# Mutating an antibody Fv against a polymerase nucleotidyl transferase domain-containing protein

The target, whose residues are written without a prefix: MRPSEVLEKNREAIREATKRFNAANPRVFGSVARGEDRPDSDLDILVDALPGTTLFDLGGLLEELTDIMRGTEIHLLTPGDFPERVRVKVLQEAKPV

The starting Fv, numbered sequentially along its heavy (H:) and light (L:) chains: VH: EVQLVESGGGLVQPGGSLRLSCAASGYTGSFNLINWVRQAPGKGLEWVGRINLNSGNTQYSGKFKGRFTISADTSKNTAYLQMNSLRAEDTAVYYCARMEFLRGLTLKVWGQGTLVTVSS VL: DIQMTQSPSSLSASVGDRVTITCRSSQSLLWSNGVNVLEWYQQKPGKAPKLLIYKASNLQSGVPSRFSGSGSGTDFTLTISSLQPEDFATYYCFQIRDDILTFGQGTKVEIK

This is the structural model for those sequences.
Amino acid sequence: MRPSEVLEKNREAIREATKRFNAANPRVFGSVARGEDRPDSDLDILVDALPGTTLFDLGGLLEELTDIMRGTEIHLLTPGDFPERVRVKVLQEAKPV
Amino acid sequence: EVQLVESGGGLVQPGGSLRLSCAASGYTGSFNLINWVRQAPGKGLEWVGRINLNSGNTQYSGKFKGRFTISADTSKNTAYLQMNSLRAEDTAVYYCARMEFLRGLTLKVWGQGTLVTVSS
Amino acid sequence: DIQMTQSPSSLSASVGDRVTITCRSSQSLLWSNGVNVLEWYQQKPGKAPKLLIYKASNLQSGVPSRFSGSGSGTDFTLTISSLQPEDFATYYCFQIRDDILTFGQGTKVEIK
Repeated sequence: MRPSEVLEKNREAIREATKRFNAANPRVFGSVARGEDRPDSDLDILVDALPGTTLFDLGGLLEELTDIMRGTEIHLLTPGDFPERVRVKVLQEAKPV
Repeated sequence: EVQLVESGGGLVQPGGSLRLSCAASGYTGSFNLINWVRQAPGKGLEWVGRINLNSGNTQYSGKFKGRFTISADTSKNTAYLQMNSLRAEDTAVYYCARMEFLRGLTLKVWGQGTLVTVSS
Repeated sequence: DIQMTQSPSSLSASVGDRVTITCRSSQSLLWSNGVNVLEWYQQKPGKAPKLLIYKASNLQSGVPSRFSGSGSGTDFTLTISSLQPEDFATYYCFQIRDDILTFGQGTKVEIK
């Protein structure tokens, strides 16, 4: 199953988990956002950290998303996890969950 | 599977410099964080700092007054620890460890360590 | 920085003994979701540390069930219910609550 199909089945679960772990604005980027994903592609998810969000919160979110979408490799990042130049391109490419 | 190999340790005189490498192989997914941890002979573990290999963002223990710099070469999936103005008390085995996010934030994968000896 | 203090610094014990090691943090390690962000590591001479316990009480895969972790807030305990020959090592607590991470000073468990 392609990650884009896995995303479609789980959009609401991703939104709910994101809020629970003190994050916001879940988006996808990479091959899924470009419509180029293959069955072995990763699902690249971008979130905004809210005030007070920690690495522990984000690790917990990654853990939960990985459990929800077993069989698909989940990559979770924030805009701050990119160099400034790349960040602009990722933000322009990203599409809302 | 992630594997880590430290290199670059050796004997150096006080005031000298040395650069350690931590080469990572295998999966490097979310938040790709490499930590440096040192241990002086007969002493406990001491966290030195970490780097996000994807972004280059670093965090340091407050103990190191700008003498140590952590950097990365993302194309080689390698972290570096640049140590300047070395002192005898910097003699230690230096480990790198990858922070794993699944099942908590843990230092599950460690390298073998590389020995730095600072001596006249 | 969160300071981590272990007690005792060393102990001598025989095979089969129950061993208890304590760790005290200078600030609460209890996160808002009820999870304690504390870990325990084992280190044998000449080897890298090995993860034993995460989130204060969760046993890492492959670690024997004689190891257990307990405690909350600022006071934590590692227990070895029946000490085995391979358990003679140094044990460290480690906090991951802050951006600056810290180990306890270590507890060496030696053969009596």

All structures and binding effects described here are computed, and none has been measured.

## 1. What do H:S30T and H:L102M do?

H:S30 in CDR-H1 hydrogen-bonds to the backbone of the target's L76, while H:L102 in CDR-H3 rests against E63 and T66. The pair is predicted to be tolerated, leaving the starting Fv as the working design. Threonine only grazes H75 and L76, and methionine reaches L62 and T66. Its nonpolar contact may offset the lost hydrogen bond.

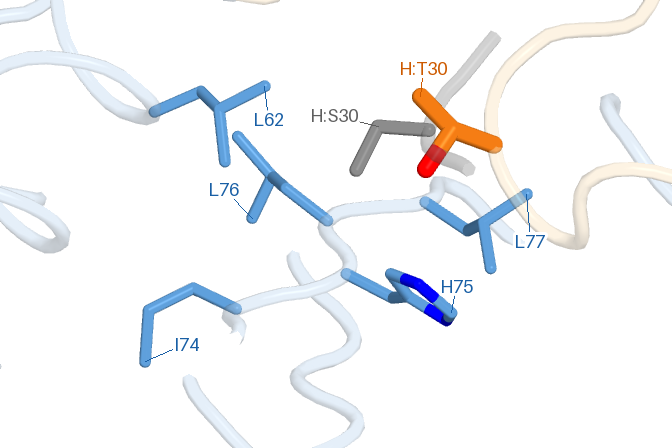
H:S30T near H75 and L76, with the old side chain gray, the new one orange and target residues blue. Only one of the repeated predictions is pictured each time, with dashes for its possible hydrogen bonds; the text follows the consensus of the predictions, so the two can differ.

## 2. How do H:S30P and H:S55Y fare?

H:S30 bonds to L76, and H:S55 in CDR-H2 lies against D81 and F82. This mutant is predicted to be damaging, with no reliable placement on the target. Proline restricts the backbone and tyrosine adds bulk, so either could be responsible.

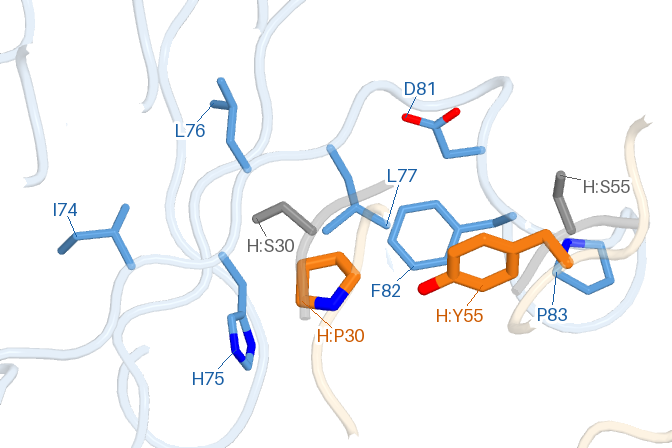
H:S55Y and H:S30P near L76, D81 and F82.

## 3. What about H:S30F, H:R103Q and H:L105I?

Besides the H:S30 bond, these mutations touch CDR-H3, where the H:R103 backbone bonds to E63 and H:L105 contacts L55 and F56. They are predicted to be tolerated, without displacing the working design. Phenylalanine meets I74 and H75, and isoleucine meets F56 and G59, perhaps compensating for losses: glutamine has no lasting contact, H:L102 leaves E63 and T66, and L:W31 leaves T54.

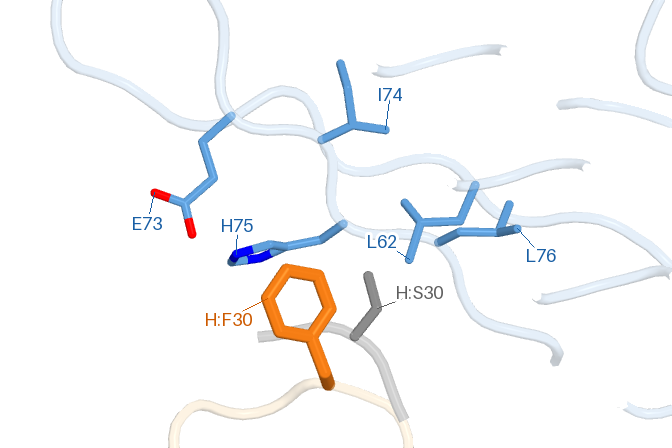
H:S30F beside I74 and H75.

## 4. What follows from H:N54P and H:L102V?

H:N54 in CDR-H2 skims D81 and P83, and H:L102 touches E63 and T66. The changes are predicted to be damaging, and the binding arrangement becomes uncertain. Proline may distort its loop, or the shorter valine may fall short of the target helix.

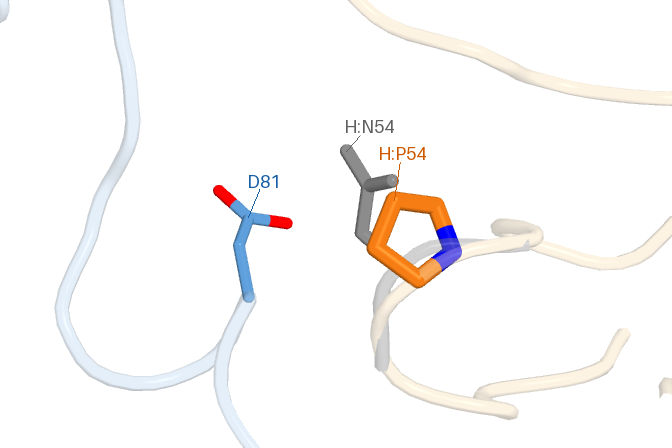
H:N54P near D81, overlaid on the working design's pose.

## 5. How does the Fv take H:Y27L, H:F31Y and L:V37D?

H:Y27 leans on H75, H:F31 nestles among L58, L76, L77 and D81, and L:V37 in CDR-L1 touches F56. The trio is predicted to be damaging and yields no dependable complex. Burying a hydroxyl among leucines or a charge against F56 could be costly, as could losing the ring beside H75.

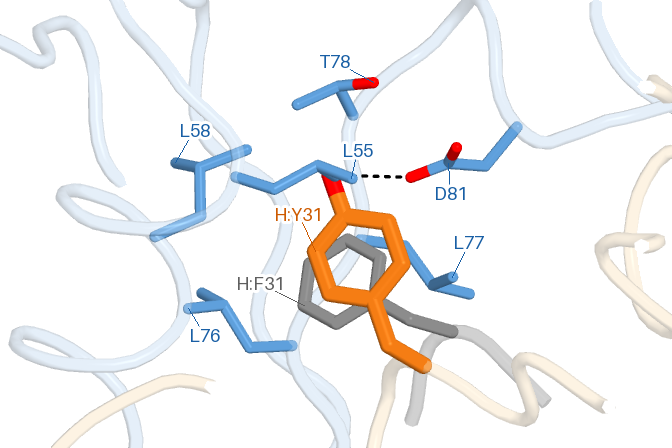
H:F31Y among L58, L76, L77 and D81.

## 6. What happens with H:S30K, H:S55R and H:G104T?

The serines contact L76 and the D81–F82 pair respectively, while H:G104 in CDR-H3 brushes E63. Replacing all three is predicted to be damaging, leaving the pose unresolved. Positive charge might seem suited to nearby D81, but long charged side chains may fit poorly in the serines' places.

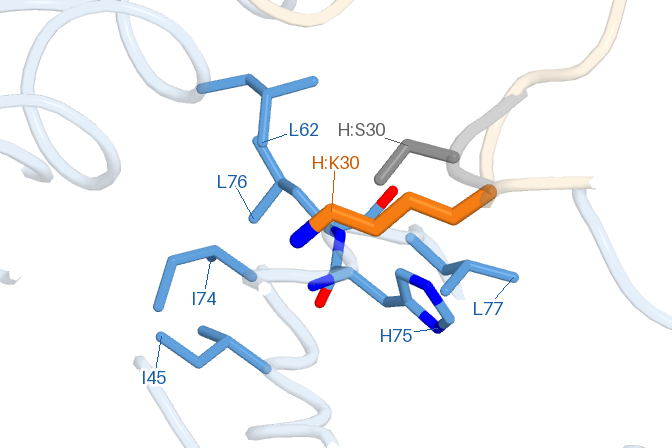
H:S30K near I74, H75 and L76, overlaid on the working design's pose.

## 7. Where do H:F101W, H:G104R and L:N33K lead?

H:F101 in CDR-H3 covers L55 and G59. H:G104 lightly touches E63, as L:N33 in CDR-L1 does F56. The combination is predicted to be damaging, with no trustworthy contacts to inspect. Tryptophan may crowd the helix, or the two added charges may sit badly near its nonpolar face.

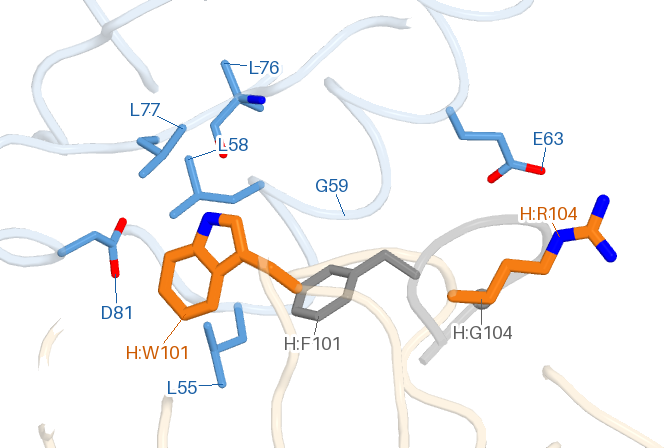
H:F101W and H:G104R near L55, G59 and E63, overlaid on the working design's pose.

## 8. What comes of H:S55H, H:N57I and L:V35I?

H:S55 lies against D81 and F82, H:N57 bonds to the G80 backbone, and L:V35 contacts F56. The mutant is predicted to be damaging and does not settle into a clear pose. Isoleucine cannot make asparagine's side-chain hydrogen bond, and all three replacements are bulkier, but their effects cannot be separated.

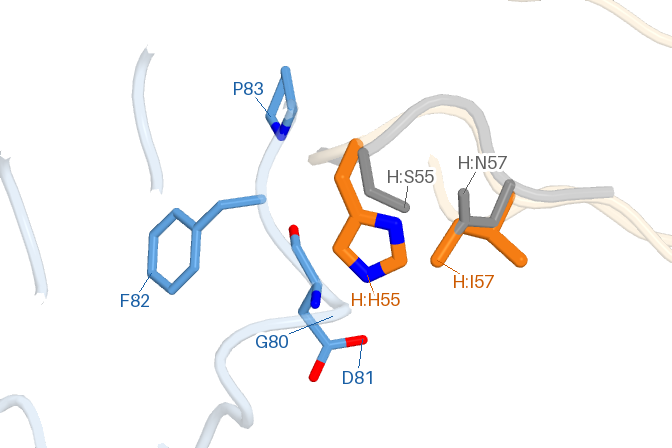
H:S55H and H:N57I near G80, D81 and F82, overlaid on the working design's pose.

## 9. How do H:F31L and H:G104A play out?

H:F31 occupies the patch formed by L58, L76, L77 and D81, while H:G104 sits at the edge of E63. These modest changes are predicted to be damaging, and the docking is unreliable. Leucine may fill the patch less well, or alanine may alter the loop's shape.

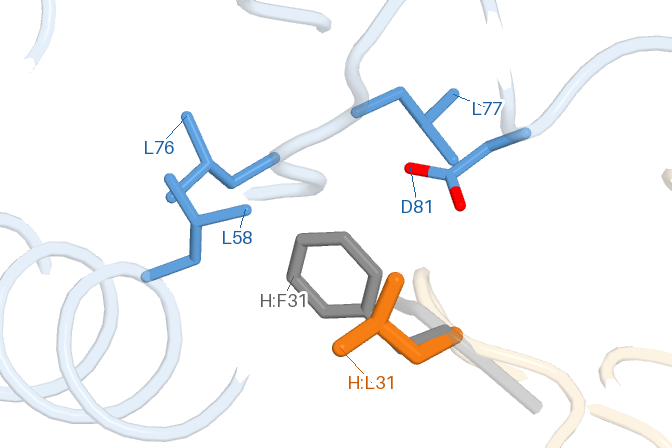
H:F31L near L58, L76, L77 and D81.

## 10. What do H:G29F and L:V37A change?

H:G29 in CDR-H1 hardly reaches H75, and L:V37 touches F56. The pair is predicted to be advantageous and becomes the working design. Phenylalanine now rests against H75, while alanine keeps the F56 contact. L:W31 leaves T54, but L:D99 in CDR-L3 picks it up and bonds to the L55 backbone. The new ring contact may help, or the smaller alanine may let the light chain settle differently.

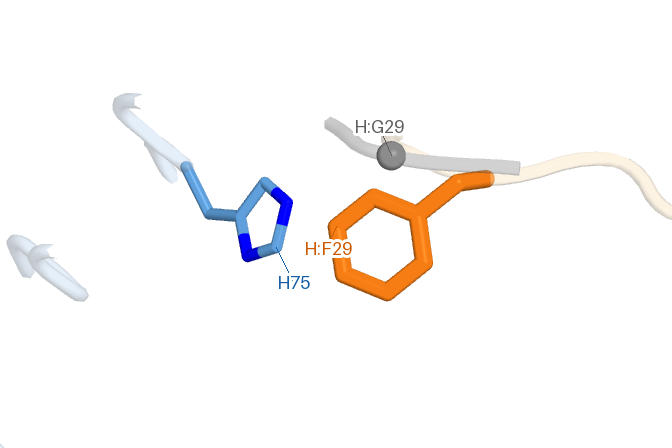
H:G29F beside H75.

## 11. What is the effect of H:M99L, L:W31Y and L:R97L?

H:M99 in CDR-H3 grazes L55. L:W31 in CDR-L1 now contacts F21, F56 and D57, hydrogen-bonding to the last, and L:R97 in CDR-L3 forms a salt bridge with D57. The set is predicted to be strongly advantageous, and all three mutations enter the working design.

Tyrosine keeps tryptophan's contacts, H:L99 still only grazes L55, and H:F31 gains contact with L77. L:L97 trades the salt bridge for contact with F56. Enclosing that aromatic ring may be worth more than an ion pair that competes with water, though no mutation is tested alone.

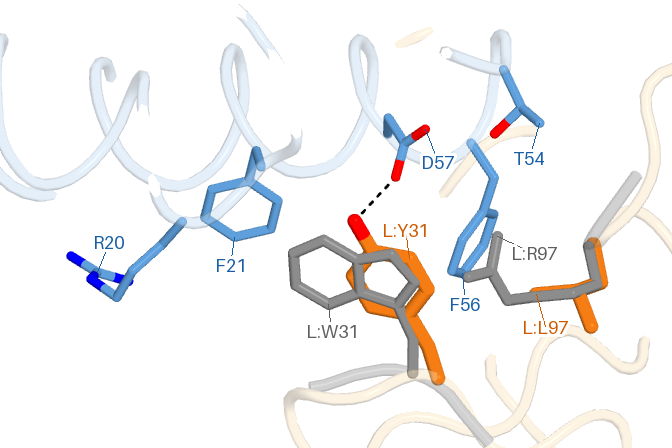
L:W31Y and L:R97L around F21, F56 and D57.

## 12. How do H:N54M, H:L102F and H:R103N compare?

H:N54 skims D81 and P83, H:L102 now rests on L62, and H:R103 brushes E63. These mutations are predicted to be tolerated, and the working design stands. Methionine reaches L77, D81 and P83, while phenylalanine and asparagine keep their predecessors' contacts. H:S55 loses a bond to the G80 backbone, possibly cancelling methionine's gain.

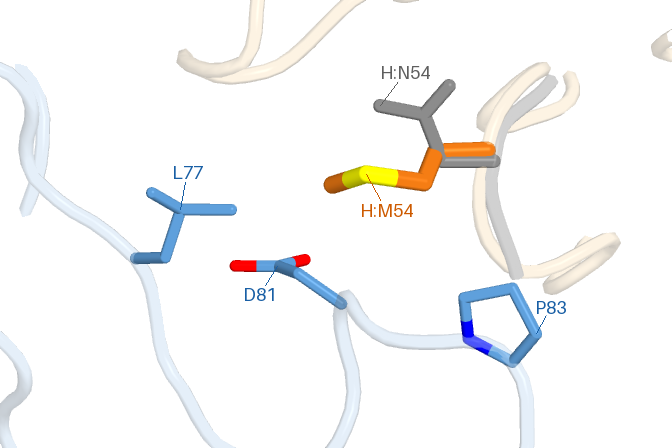
H:N54M beside L77, D81 and P83.

## 13. What results from H:S55A, H:F101M and H:G104Y?

H:S55 bonds to G80 and touches D81, H:F101 covers L55 and G59, and H:G104 grazes E63. The mutant is predicted to be tolerated, with no clear gain, and is not kept. Methionine contacts L55 and L58, and tyrosine spreads across F56, G59, G60 and E63, showing that a large residue can fit there. That added surface may balance alanine's faint contact and the lost backbone bonds from H:S30 to L76 and H:N57 to G80.

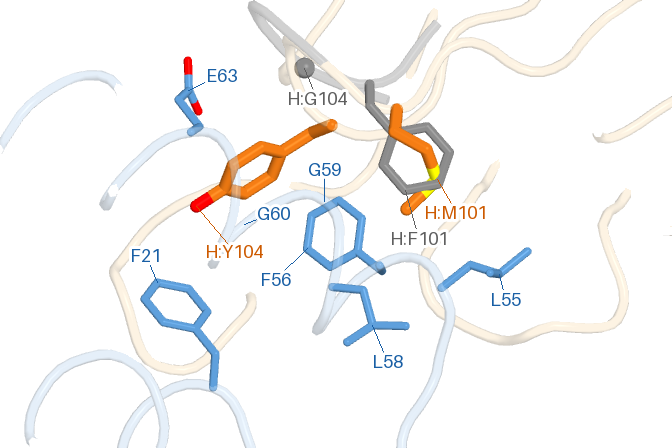
H:F101M and H:G104Y along L55, F56, L58, G59 and E63.

## 14. What if H:F29Y, H:N57T and L:L97N are combined?

H:F29 rests on H75, H:N57 bonds to G80, and L:L97 contacts F56. Together the mutations are predicted to be severely damaging. Tyrosine keeps H75, but threonine only skims G80, and asparagine leaves F56 to brush T54. L:V35 gains F56, while H:F101 loses L55, L:Y31 loses F21 and L:D99 loses T54. Since the previous mutant coped without the G80 bond, disturbed packing around L55 and F56 is the likelier cause.

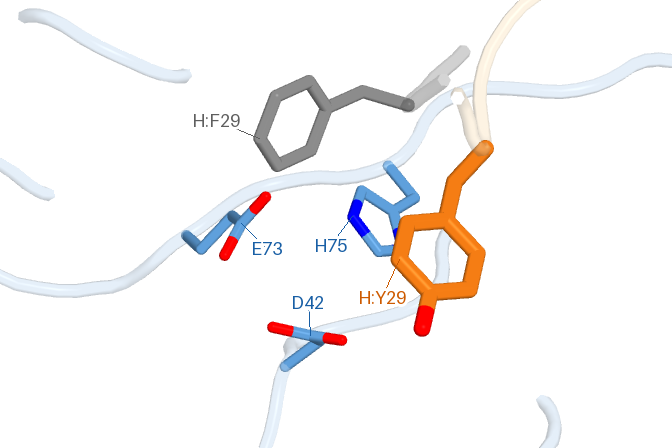
H:F29Y near H75.

## 15. What do H:S30G, H:L105R and L:L97Y bring?

H:S30 bonds to L76, H:L105 touches L55 and F56, and L:L97 also meets F56. This set is predicted to be highly damaging, and no credible pose emerges. Both leucines serve the same hydrophobic patch, where arginine's charge or tyrosine's bulk may be unwelcome. Glycine could also loosen CDR-H1.

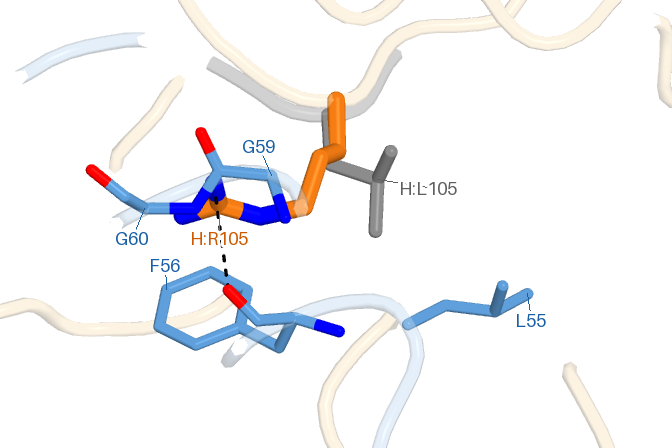
H:L105R near L55 and F56.

## 16. How does the interface respond to H:F31K and L:D99N?

H:F31 contacts L58, L76, L77 and D81, while L:D99 touches T54 and bonds to the L55 backbone. The pair is predicted to be tolerated, so the working design remains. Asparagine preserves both of aspartate's interactions. Lysine gives up the leucines and H:S30 loses its L76 bond, but a new salt bridge to D81 may compensate, an option the earlier tyrosine and leucine lacked.

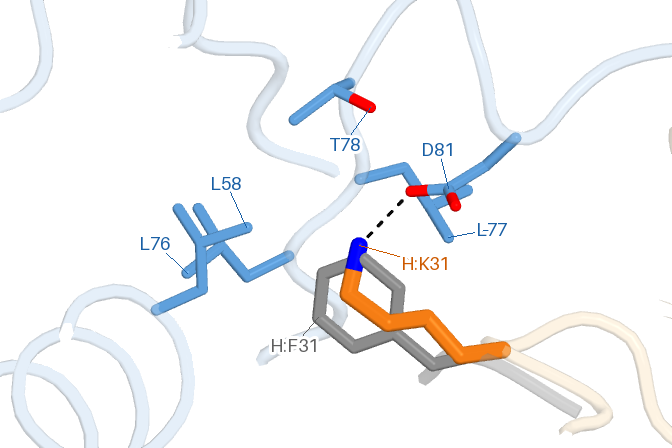
H:F31K near L58, L77 and D81.

## 17. What happens under H:Y27H, H:F101V and H:R103L?

H:Y27 by now has no persistent target contact, H:F101 covers L55 and G59, and H:R103 grazes E63. The mutations are predicted to be very damaging. Neither histidine nor leucine engages the target steadily, valine keeps only G59, and H:F31 loses L77. Valine is probably too short to reach L55, which methionine still managed.

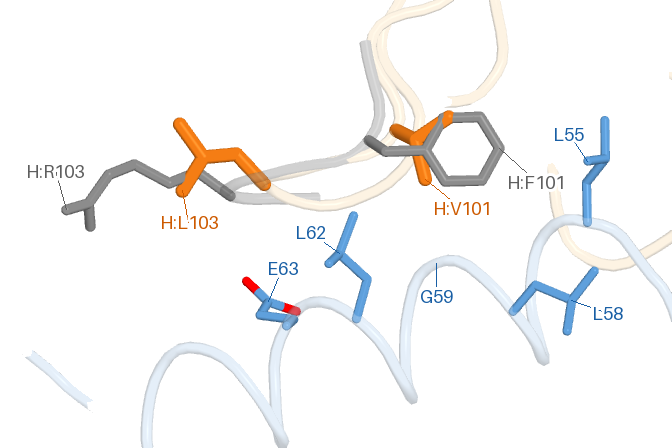
H:F101V and H:R103L near L55, G59 and E63.

## 18. How do H:N52R, H:G104K and L:Y31K fare?

H:N52 in CDR-H2 hydrogen-bonds to D81, H:G104 brushes E63, and L:Y31 contacts F21 and F56 while bonding to D57. This mutant is predicted to be heavily damaging, with no well-defined complex. Each new positive charge has an acidic neighbor, but that apparently cannot make up for disrupting an aromatic contact and short polar bonds.

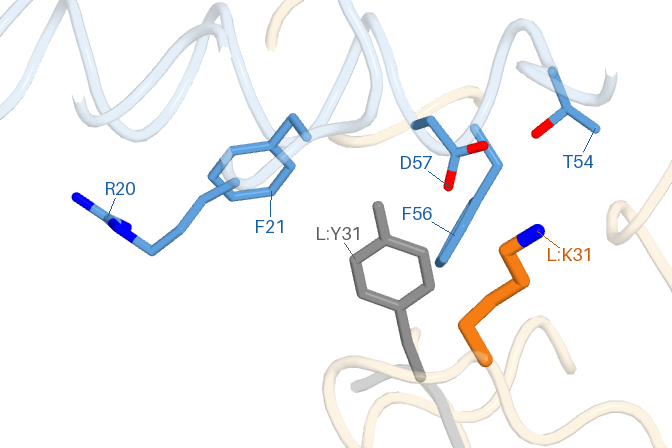
L:Y31K near F21, F56 and D57.

## What does this target want from a binder?

The best design is mutant 11, carrying H:G29F, H:M99L, L:W31Y, L:V37A and L:R97L. Its interface is confidently modelled, and it is predicted to bind far better than the start.

Its sequence: VH: EVQLVESGGGLVQPGGSLRLSCAASGYTFSFNLINWVRQAPGKGLEWVGRINLNSGNTQYSGKFKGRFTISADTSKNTAYLQMNSLRAEDTAVYYCARLEFLRGLTLKVWGQGTLVTVSS VL: DIQMTQSPSSLSASVGDRVTITCRSSQSLLYSNGVNALEWYQQKPGKAPKLLIYKASNLQSGVPSRFSGSGSGTDFTLTISSLQPEDFATYYCFQILDDILTFGQGTKVEIK

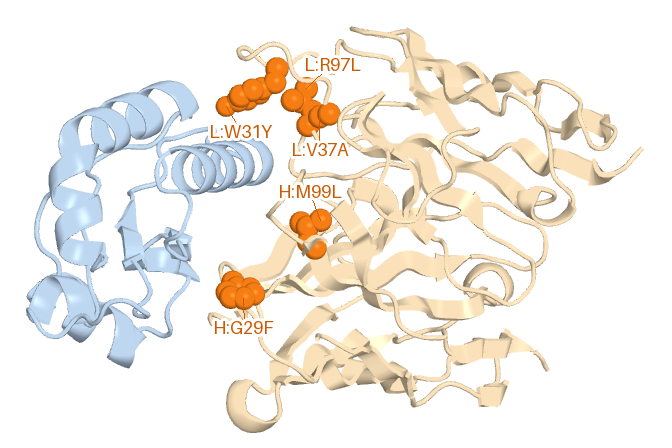
The final complex, with the target pale blue, the binder pale orange and the changed side chains as orange spheres.

Above all, the predictions favor nonpolar cover for the target's L55 and F56. H:L33, H:F101 and H:L105 meet L55, as does H:R50, while H:L105, L:A37, L:I96 and L:L97 surround F56. L:Y31 adds a ring that touches F21 and F56 and bonds to D57. H:101 appears to need reach, as phenylalanine or methionine provides.

Along the target's strand, the predictions favor an aromatic at H:29 against H75 and phenylalanine at H:31 against the leucines, although lysine paired with D81 is tolerated alongside L:D99N. Small polar residues supply the hydrogen bonds: H:S30 to L76, H:N52 to D81, H:S55 and H:N57 to G80, and L:D99 to L55. Some of these bonds can be traded for other contacts. L:K55 pairs with E63, and H:102 accepts leucine, methionine or phenylalanine beside L62.

The predictions disfavor mutants with proline in CDR-H1 or CDR-H2, bulk at H:55, valine at H:101, or new charges and lost packing around F56. Adding positive charge simply because an acid is nearby seldom pays. Because every mutant combines changes, these preferences remain inferences.